The target was the small ribosomal subunit protein uS8 from a candidate division WOR-3 bacterium. The site lay across several loops and the neighboring strands and helices, and mixed nonpolar and charged side chains with exposed backbone.

Target sequence: MDAFADFLTRIRNGFRIRQREVSAPYARMKYELARVLLEEGFISNFQVEGEGHHKRIIISLKYDEDGASVIRGIEMISRQSRRLHVGVDQIPKVIGGLGVAVLTTSRGVMTDRDARRKRVGGEPICKVW

The binder was a 122-residue nanobody (VHH), numbered sequentially along the chain rather than by an antibody scheme.

Starting sequence: QVQLQESGGGLVQAGGSLRLSCAASGRTSSLYAMGWFRQAPGKEREFVAAVALTIRRSYNADSVKGRFTISRDNAKNTVSLQMNSLKPEDTAVYYCAANKGPDMDVGSVGYWGQGTQVTVSS

Predicted starting complex, target first:
Amino acid sequence: MDAFADFLTRIRNGFRIRQREVSAPYARMKYELARVLLEEGFISNFQVEGEGHHKRIIISLKYDEDGASVIRGIEMISRQSRRLHVGVDQIPKVIGGLGVAVLTTSRGVMTDRDARRKRVGGEPICKVW
Amino acid sequence: QVQLQESGGGLVQAGGSLRLSCAASGRTSSLYAMGWFRQAPGKEREFVAAVALTIRRSYNADSVKGRFTISRDNAKNTVSLQMNSLKPEDTAVYYCAANKGPDMDVGSVGYWGQGTQVTVSS
């Protein structure tokens, strides 16, 4: 099983049942996604707890004043799309729509908007909205 | 189960301005995005502008960039389209659109308004 896909599923299941937090075993890619989600306002916080093989990442889910989840959807971008390195000109209009596409790039993990601003291309990994 | 009501259309001279408004009602809690399309006679319906309802993301078609501004109004589930420097080629029926997801192409839109006529005279 893809551990990154599992992480996205935990987040999705969590906000569907209105959980305060979700957790998963730590991985650098999960940390980098959580950082982007926080910066974009999709989650209220995240923390890394524990050490070694017990290390975990904990996501604090965010809900609006009506109790609805701020994250409405989160999905992996398909293997075909994910494996293709996209140039900066290809990023903004196709991948994310009005959502946020998250990419891995030579300059780190970032949003489609940040990749365009920094003029870097990368591999898209997920879409959040 | 979402109804969209446009307002603000009308007749205006070239170079003028109009502000369109759209209010969503019904089961609006599931909506992610709202926006505007337009359709001139004999042409396909085309995207104009859209905005996400929960995050600061918006997009304008190239043909109206710099002239039209989409915004969320203070009223809940209401969006507006400020149209400046209007040209005769902007003449069309303008449709409010809404979707549960982030994609606002014609095939992805989940809900349409009835449309409001904008006519720009020479």

All structures were computer models, and every effect on binding was predicted from them rather than measured. Each variant was built on and compared with the parent sequence, the best design up to that point. Substitutions always refer to the binder.

The variant containing Gly101Leu and Pro102Gly in CDR3 was predicted to bind more tightly and became the parent sequence. Pro102 had packed against target Leu98 and Trp129 and shared a backbone hydrogen bond with Leu98, whereas Gly102 only grazed target Ile95 and Leu101 made no stable contact. Elsewhere, binder Ser30 gained a backbone hydrogen bond to target Arg72, binder Tyr32 reached Ile95, and binder Ala52 met Leu98. A more flexible CDR3 may have let the other loops settle.

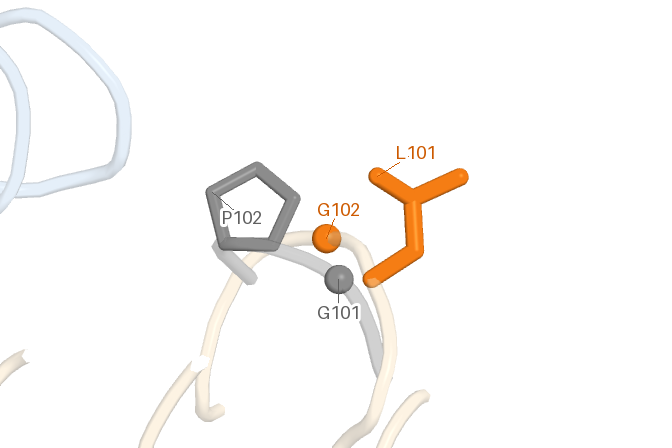
Gly101Leu and Pro102Gly, with the old binder overlaid on the new pose and no target residue near enough to draw; close-ups show old side chains in gray, new ones in orange and target residues in blue. Each close-up shows one of several predicted models, with close polar atoms joined by dashes; some don't hold up in repeat predictions, and the text doesn't count them.

Tested in silico, Ala50Met with Arg57Gln in CDR2 looked like a large downgrade. No reliable pose emerged. Ala50 had only brushed target Leu98, but Arg57 had formed salt bridges with target Glu40 and Asp112, hydrogen-bonded to the backbone of Gly97 and Gly99, and packed against Leu98, Val100 and Arg113. Shorter, neutral glutamine probably could not sustain that network.

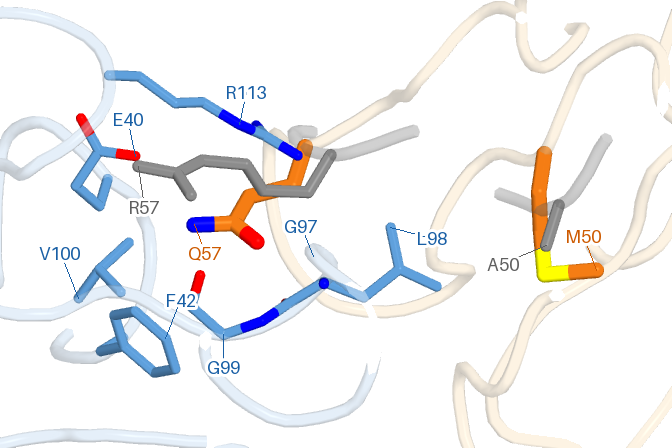
Arg57Gln and Ala50Met with target Glu40, Phe42, Gly97 to Val100 and Arg113.

Modelling placed the CDR1 pair Leu31Ile and Tyr32Phe below the parent sequence. Position 31 remained marginal. Phe32 kept the tyrosine's packing on target Arg72, Ile95, Leu98 and Trp129 and added Gly99, but binder Ser30, Ala52 and Ile55 lost their contacts with target Arg72, Leu98 and Gly41, respectively. Retaining the ring did not preserve the surrounding fit.

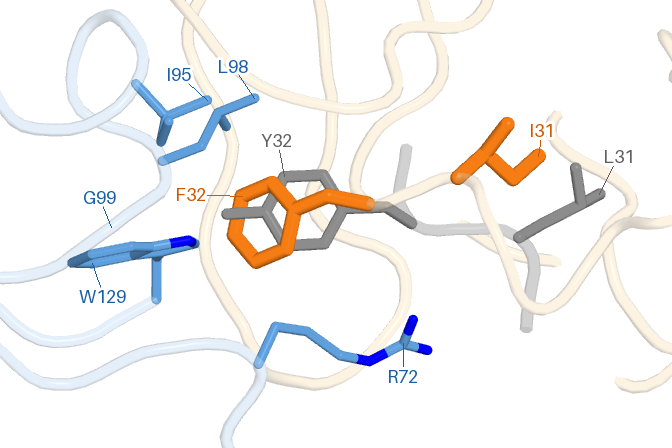
Tyr32Phe and Leu31Ile with target Arg72, Ile95, Leu98, Gly99 and Trp129.

Introduced together, Tyr32Trp, Thr54Ile and Tyr59Ala produced a predicted loss in binding. Trp32 reached the same partners as tyrosine, and CDR2 position 54 shifted from target Arg72 to Val70. Ala59, also in CDR2, kept little of the tyrosine's packing on target Gly96 and Leu98. Binder Ala52 and Ile55 again lost contacts, suggesting a less snugly seated CDR2.

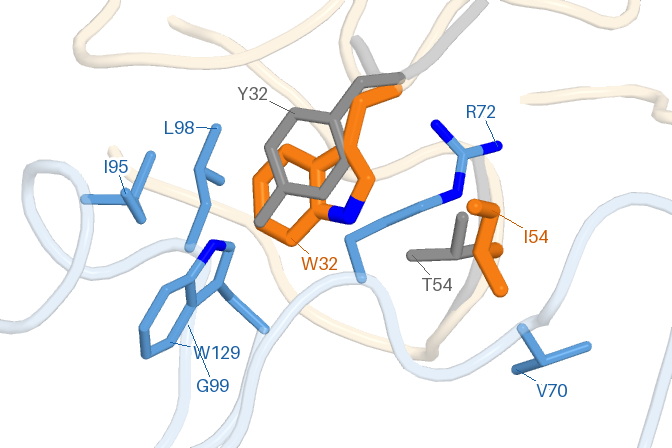
Tyr32Trp and Thr54Ile with target Val70, Arg72, Ile95, Leu98 and Trp129.

The sequence containing Ala52Leu and Tyr59Trp was predicted to bind far more loosely. Leu52 still packed on target Leu98, while Trp59 left Gly96 and Leu98 for Lys93 and Gly97. Binder Ala50, Arg57 and Met104 gained contacts with Leu98, but binder Tyr32 lost its own. The two larger CDR2 side chains may have displaced the binder around this leucine.

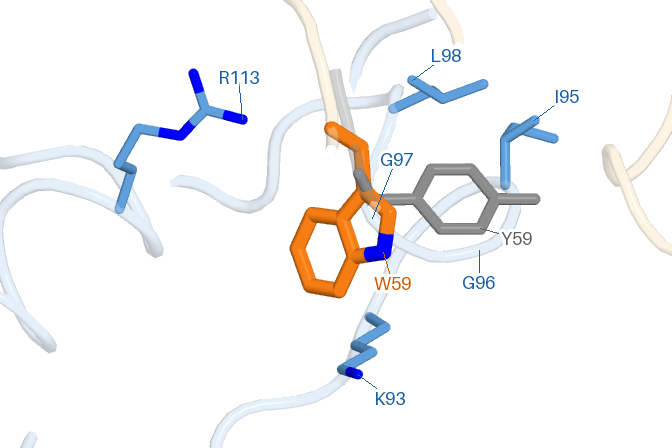
Tyr59Trp with target Lys93, Ile95 to Leu98 and Arg113.

Leu31Gln with Arg57Tyr appeared in silico to be a severe downgrade. The model found no dependable pose. Leu31 had scarcely contacted target Arg72, so the likelier cause was at position 57, where tyrosine offered bulk but no positive charge for target Glu40 and Asp112.

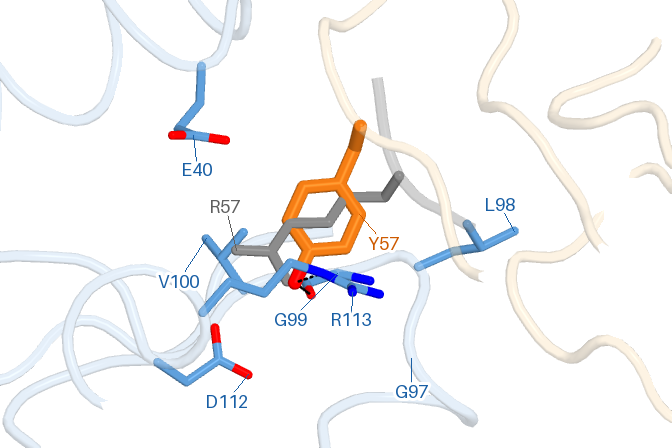
Arg57Tyr with target Glu40, Gly97 to Val100, Asp112 and Arg113.

The variant combining Tyr32Ala, Arg56Ser and Tyr59Trp ranked far below the parent sequence in the calculations. It could not be placed with confidence. Arg56 had been peripheral, near target Glu40 and Arg113. Alanine removed the ring that spanned target Arg72, Ile95, Leu98 and Trp129, and tryptophan again added bulk at position 59; either could have contributed.

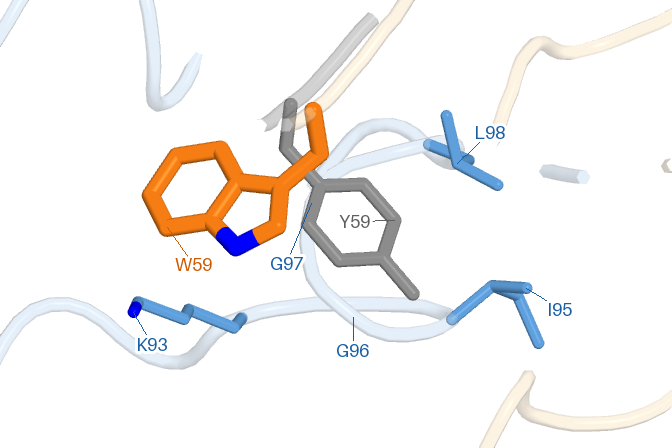
Tyr59Trp with target Lys93 and Ile95 to Leu98.

Introducing Tyr59Phe and Gly102Glu produced essentially no net change in predicted binding, and the parent sequence was kept. Phe59 held target Leu98 but not Gly96, and Glu102 found no lasting partner. New packing by binder Leu101 on target Trp129 and binder Met104 on target Ile95 may have offset contacts lost by binder Ser30, Tyr32 and Asp103.

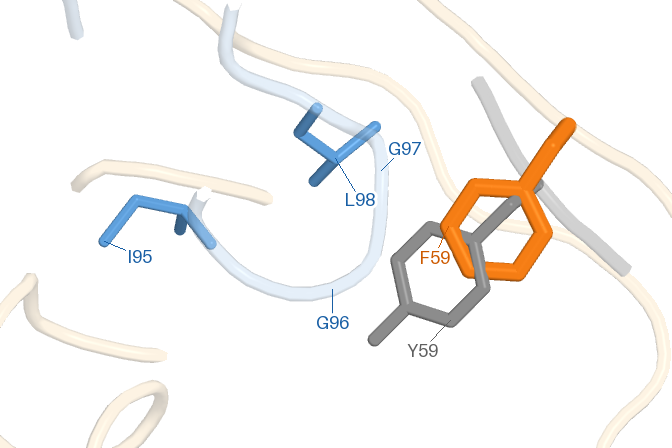
Tyr59Phe with target Ile95, Gly96, Gly97 and Leu98.

The sequence carrying Tyr32Gly and Arg57Tyr was expected to bind much more weakly. No credible pose remained. The pair removed both the ring lying against target Leu98 and Trp129 and the charge paired with target Glu40 and Asp112, so their effects could not be separated.

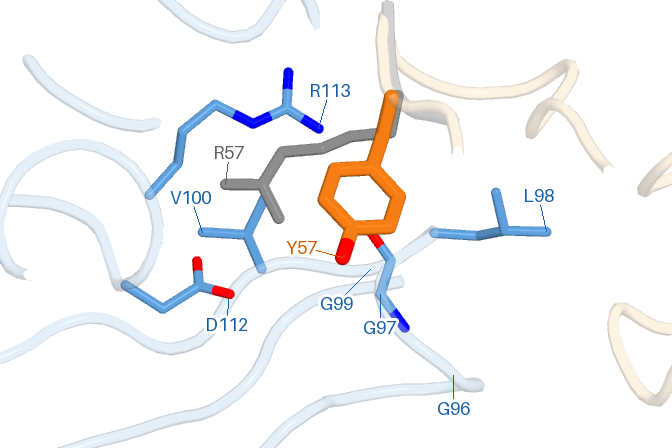
Arg57Tyr, overlaid on the parent's pose, with target Gly96 to Val100, Asp112 and Arg113.

Examined in silico, Thr54Asn with Tyr59Ser looked like an upgrade, and both were carried forward. Thr54 had packed on target Arg72; Asn54 instead packed on Val70 and hydrogen-bonded to its backbone. Ser59 traded aromatic packing for a hydrogen bond to the backbone of target Gly96. Binder Tyr32 also bonded to the target Leu98 backbone, although binder Ala52 and Ile55 each lost a contact. Small polar side chains appeared to suit the exposed main chain, offering bonds that the earlier Ile54 and Ala59 side chains could not.

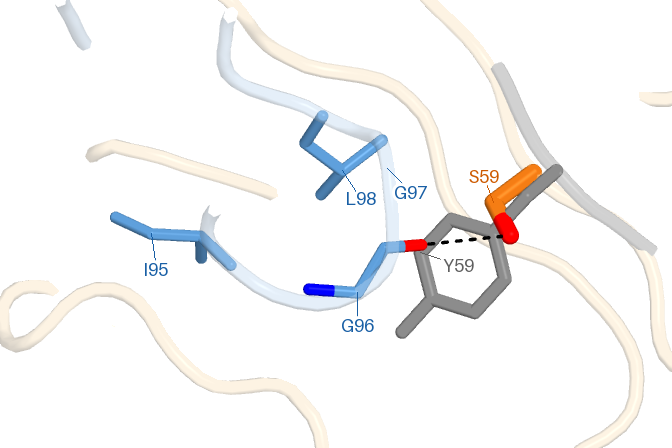
Tyr59Ser with target Ile95, Gly96, Gly97 and Leu98.

Modelling put Tyr32Gln with Ala50Trp below the new parent sequence. Gln32 only skimmed target Arg72, Ile95 and Trp129, and lost both the packing and the hydrogen bond with Leu98. Trp50 packed on Leu98 as alanine had, and binder Leu101 reached Arg72. Neither apparently compensated for the broad aromatic face.

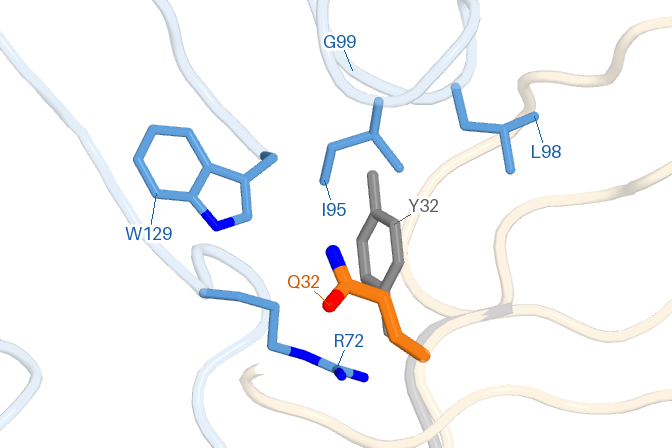
Tyr32Gln with target Arg72, Ile95, Leu98, Gly99 and Trp129.

Added to the parent sequence, Tyr32Leu and Ala52Val caused a large predicted loss in binding. The pose became uncertain. Leucine was nonpolar but lacked the flat ring and hydroxyl with which Tyr32 had engaged target Leu98 and its neighbors. Branched valine may also have crowded a position where alanine had only grazed Leu98.

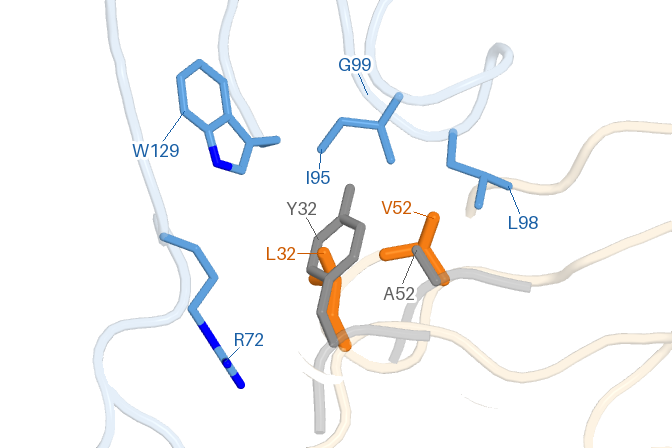
Tyr32Leu and Ala52Val with target Arg72, Ile95, Leu98, Gly99 and Trp129.

The variant containing Ser58Leu and Gly102Leu was predicted to bind more loosely. Leu102 added packing on target Ile95 and Leu98, but CDR2 position 58 lost its backbone hydrogen bond to target Arg113 and made only glancing contact with Gly97 and Leu98. Because leucine has the same backbone groups as serine, the lost bond suggested a local shift.

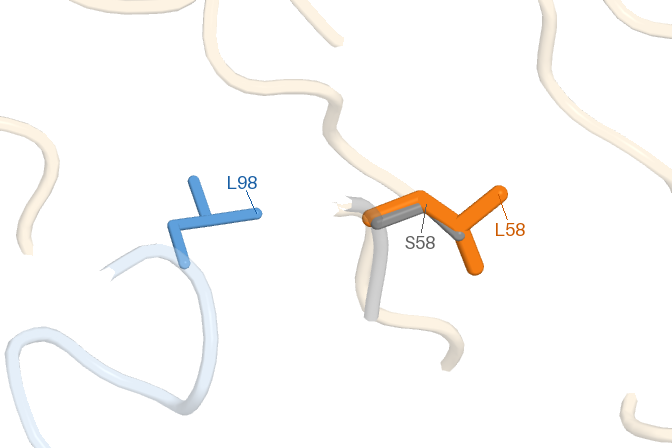
Ser58Leu with target Leu98.

In silico, the combination of Arg56Gly, Leu101Gly and Asp103Glu looked like an upgrade, and it became the parent sequence. Positions 56 and 101 had no persistent contact before or after. Glu103, one methylene longer than aspartate, packed on target Ile95 and Gly96, which Asp103 had only brushed. Binder Arg57 added packing on target Gly99, but lost its Glu40 salt bridge and approached the like-charged Arg116, while binder Tyr32 lost its hydrogen bond. These mixed changes did not fully explain the gain.

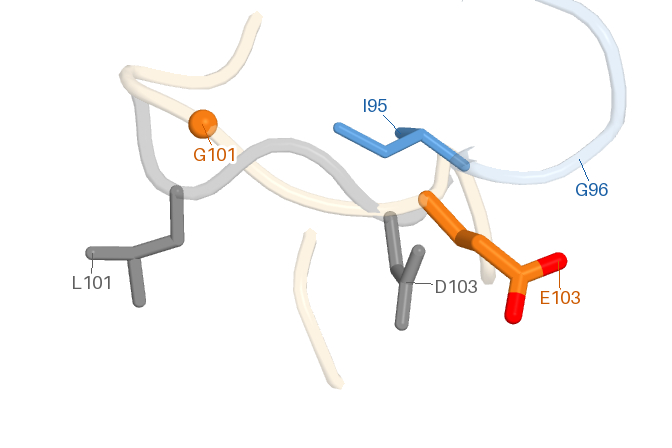
Asp103Glu and Leu101Gly with target Ile95 and Gly96.

The calculations placed Ala50Pro, Ile55His and Gly102Thr together far below the parent sequence. Pro50 and His55 kept their packing on target Leu98 and Phe42, respectively. His55 added a hydrogen bond to the Leu98 backbone, Thr102 packed on target Ile95, and binder Arg57 regained target Glu40. However, binder Tyr32 lost Leu98 and Arg57 lost its bond to the target Gly97 backbone. Those losses, or strain from proline, may have outweighed the additions.

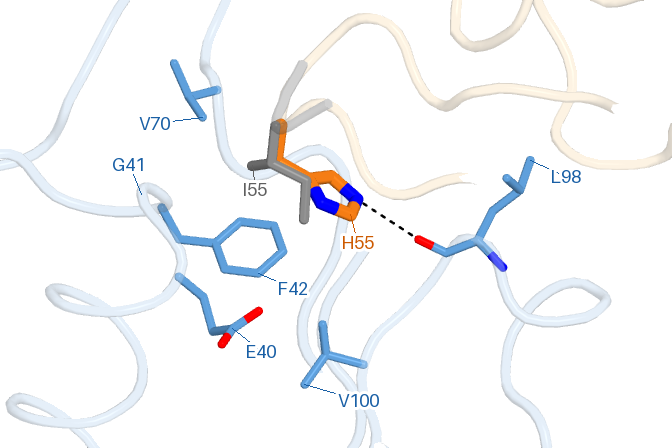
Ile55His with target Glu40, Gly41, Phe42, Val70, Leu98 and Val100.

The best design overall carried Thr54Asn, Arg56Gly, Tyr59Ser, Pro102Gly and Asp103Glu, with position 101 restored to glycine. It was predicted to bind far better than the starting design, through a confidently modelled interface.

Final sequence: QVQLQESGGGLVQAGGSLRLSCAASGRTSSLYAMGWFRQAPGKEREFVAAVALNIGRSSNADSVKGRFTISRDNAKNTVSLQMNSLKPEDTAVYYCAANKGGEMDVGSVGYWGQGTQVTVSS

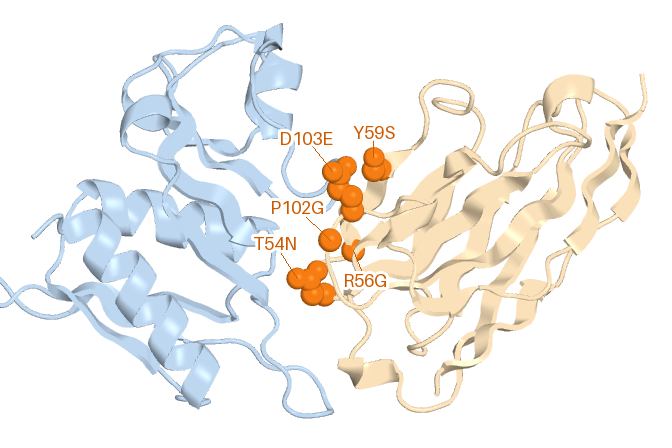
The final complex, with the target in pale blue, the binder in pale orange and side chains that differ from the start as orange spheres.

Because substitutions were always tested in groups, preferences at single positions remained inferences. The predictions favored a binder built around the target loop from Ile95 to Gly99, with tyrosine at binder position 32 covering target Arg72, Ile95, Leu98 and Trp129, and arginine at 57 pairing with target Asp112 and the loop backbone. Every variant replacing either residue fared worse. They also favored small polar side chains at 54 and 59 to bond to the backbone of target Val70 and Gly96, isoleucine at 55 against Phe42, serine at 58 beside Arg113, and glutamate at 103 against Ile95 and Gly96. Glycine was sufficient at 56, 101 and 102. The predictions argued against replacing the alanines at 50 and 52, placing tryptophan at 59, or adding contacts at the cost of the packing between binder Tyr32 and target Leu98.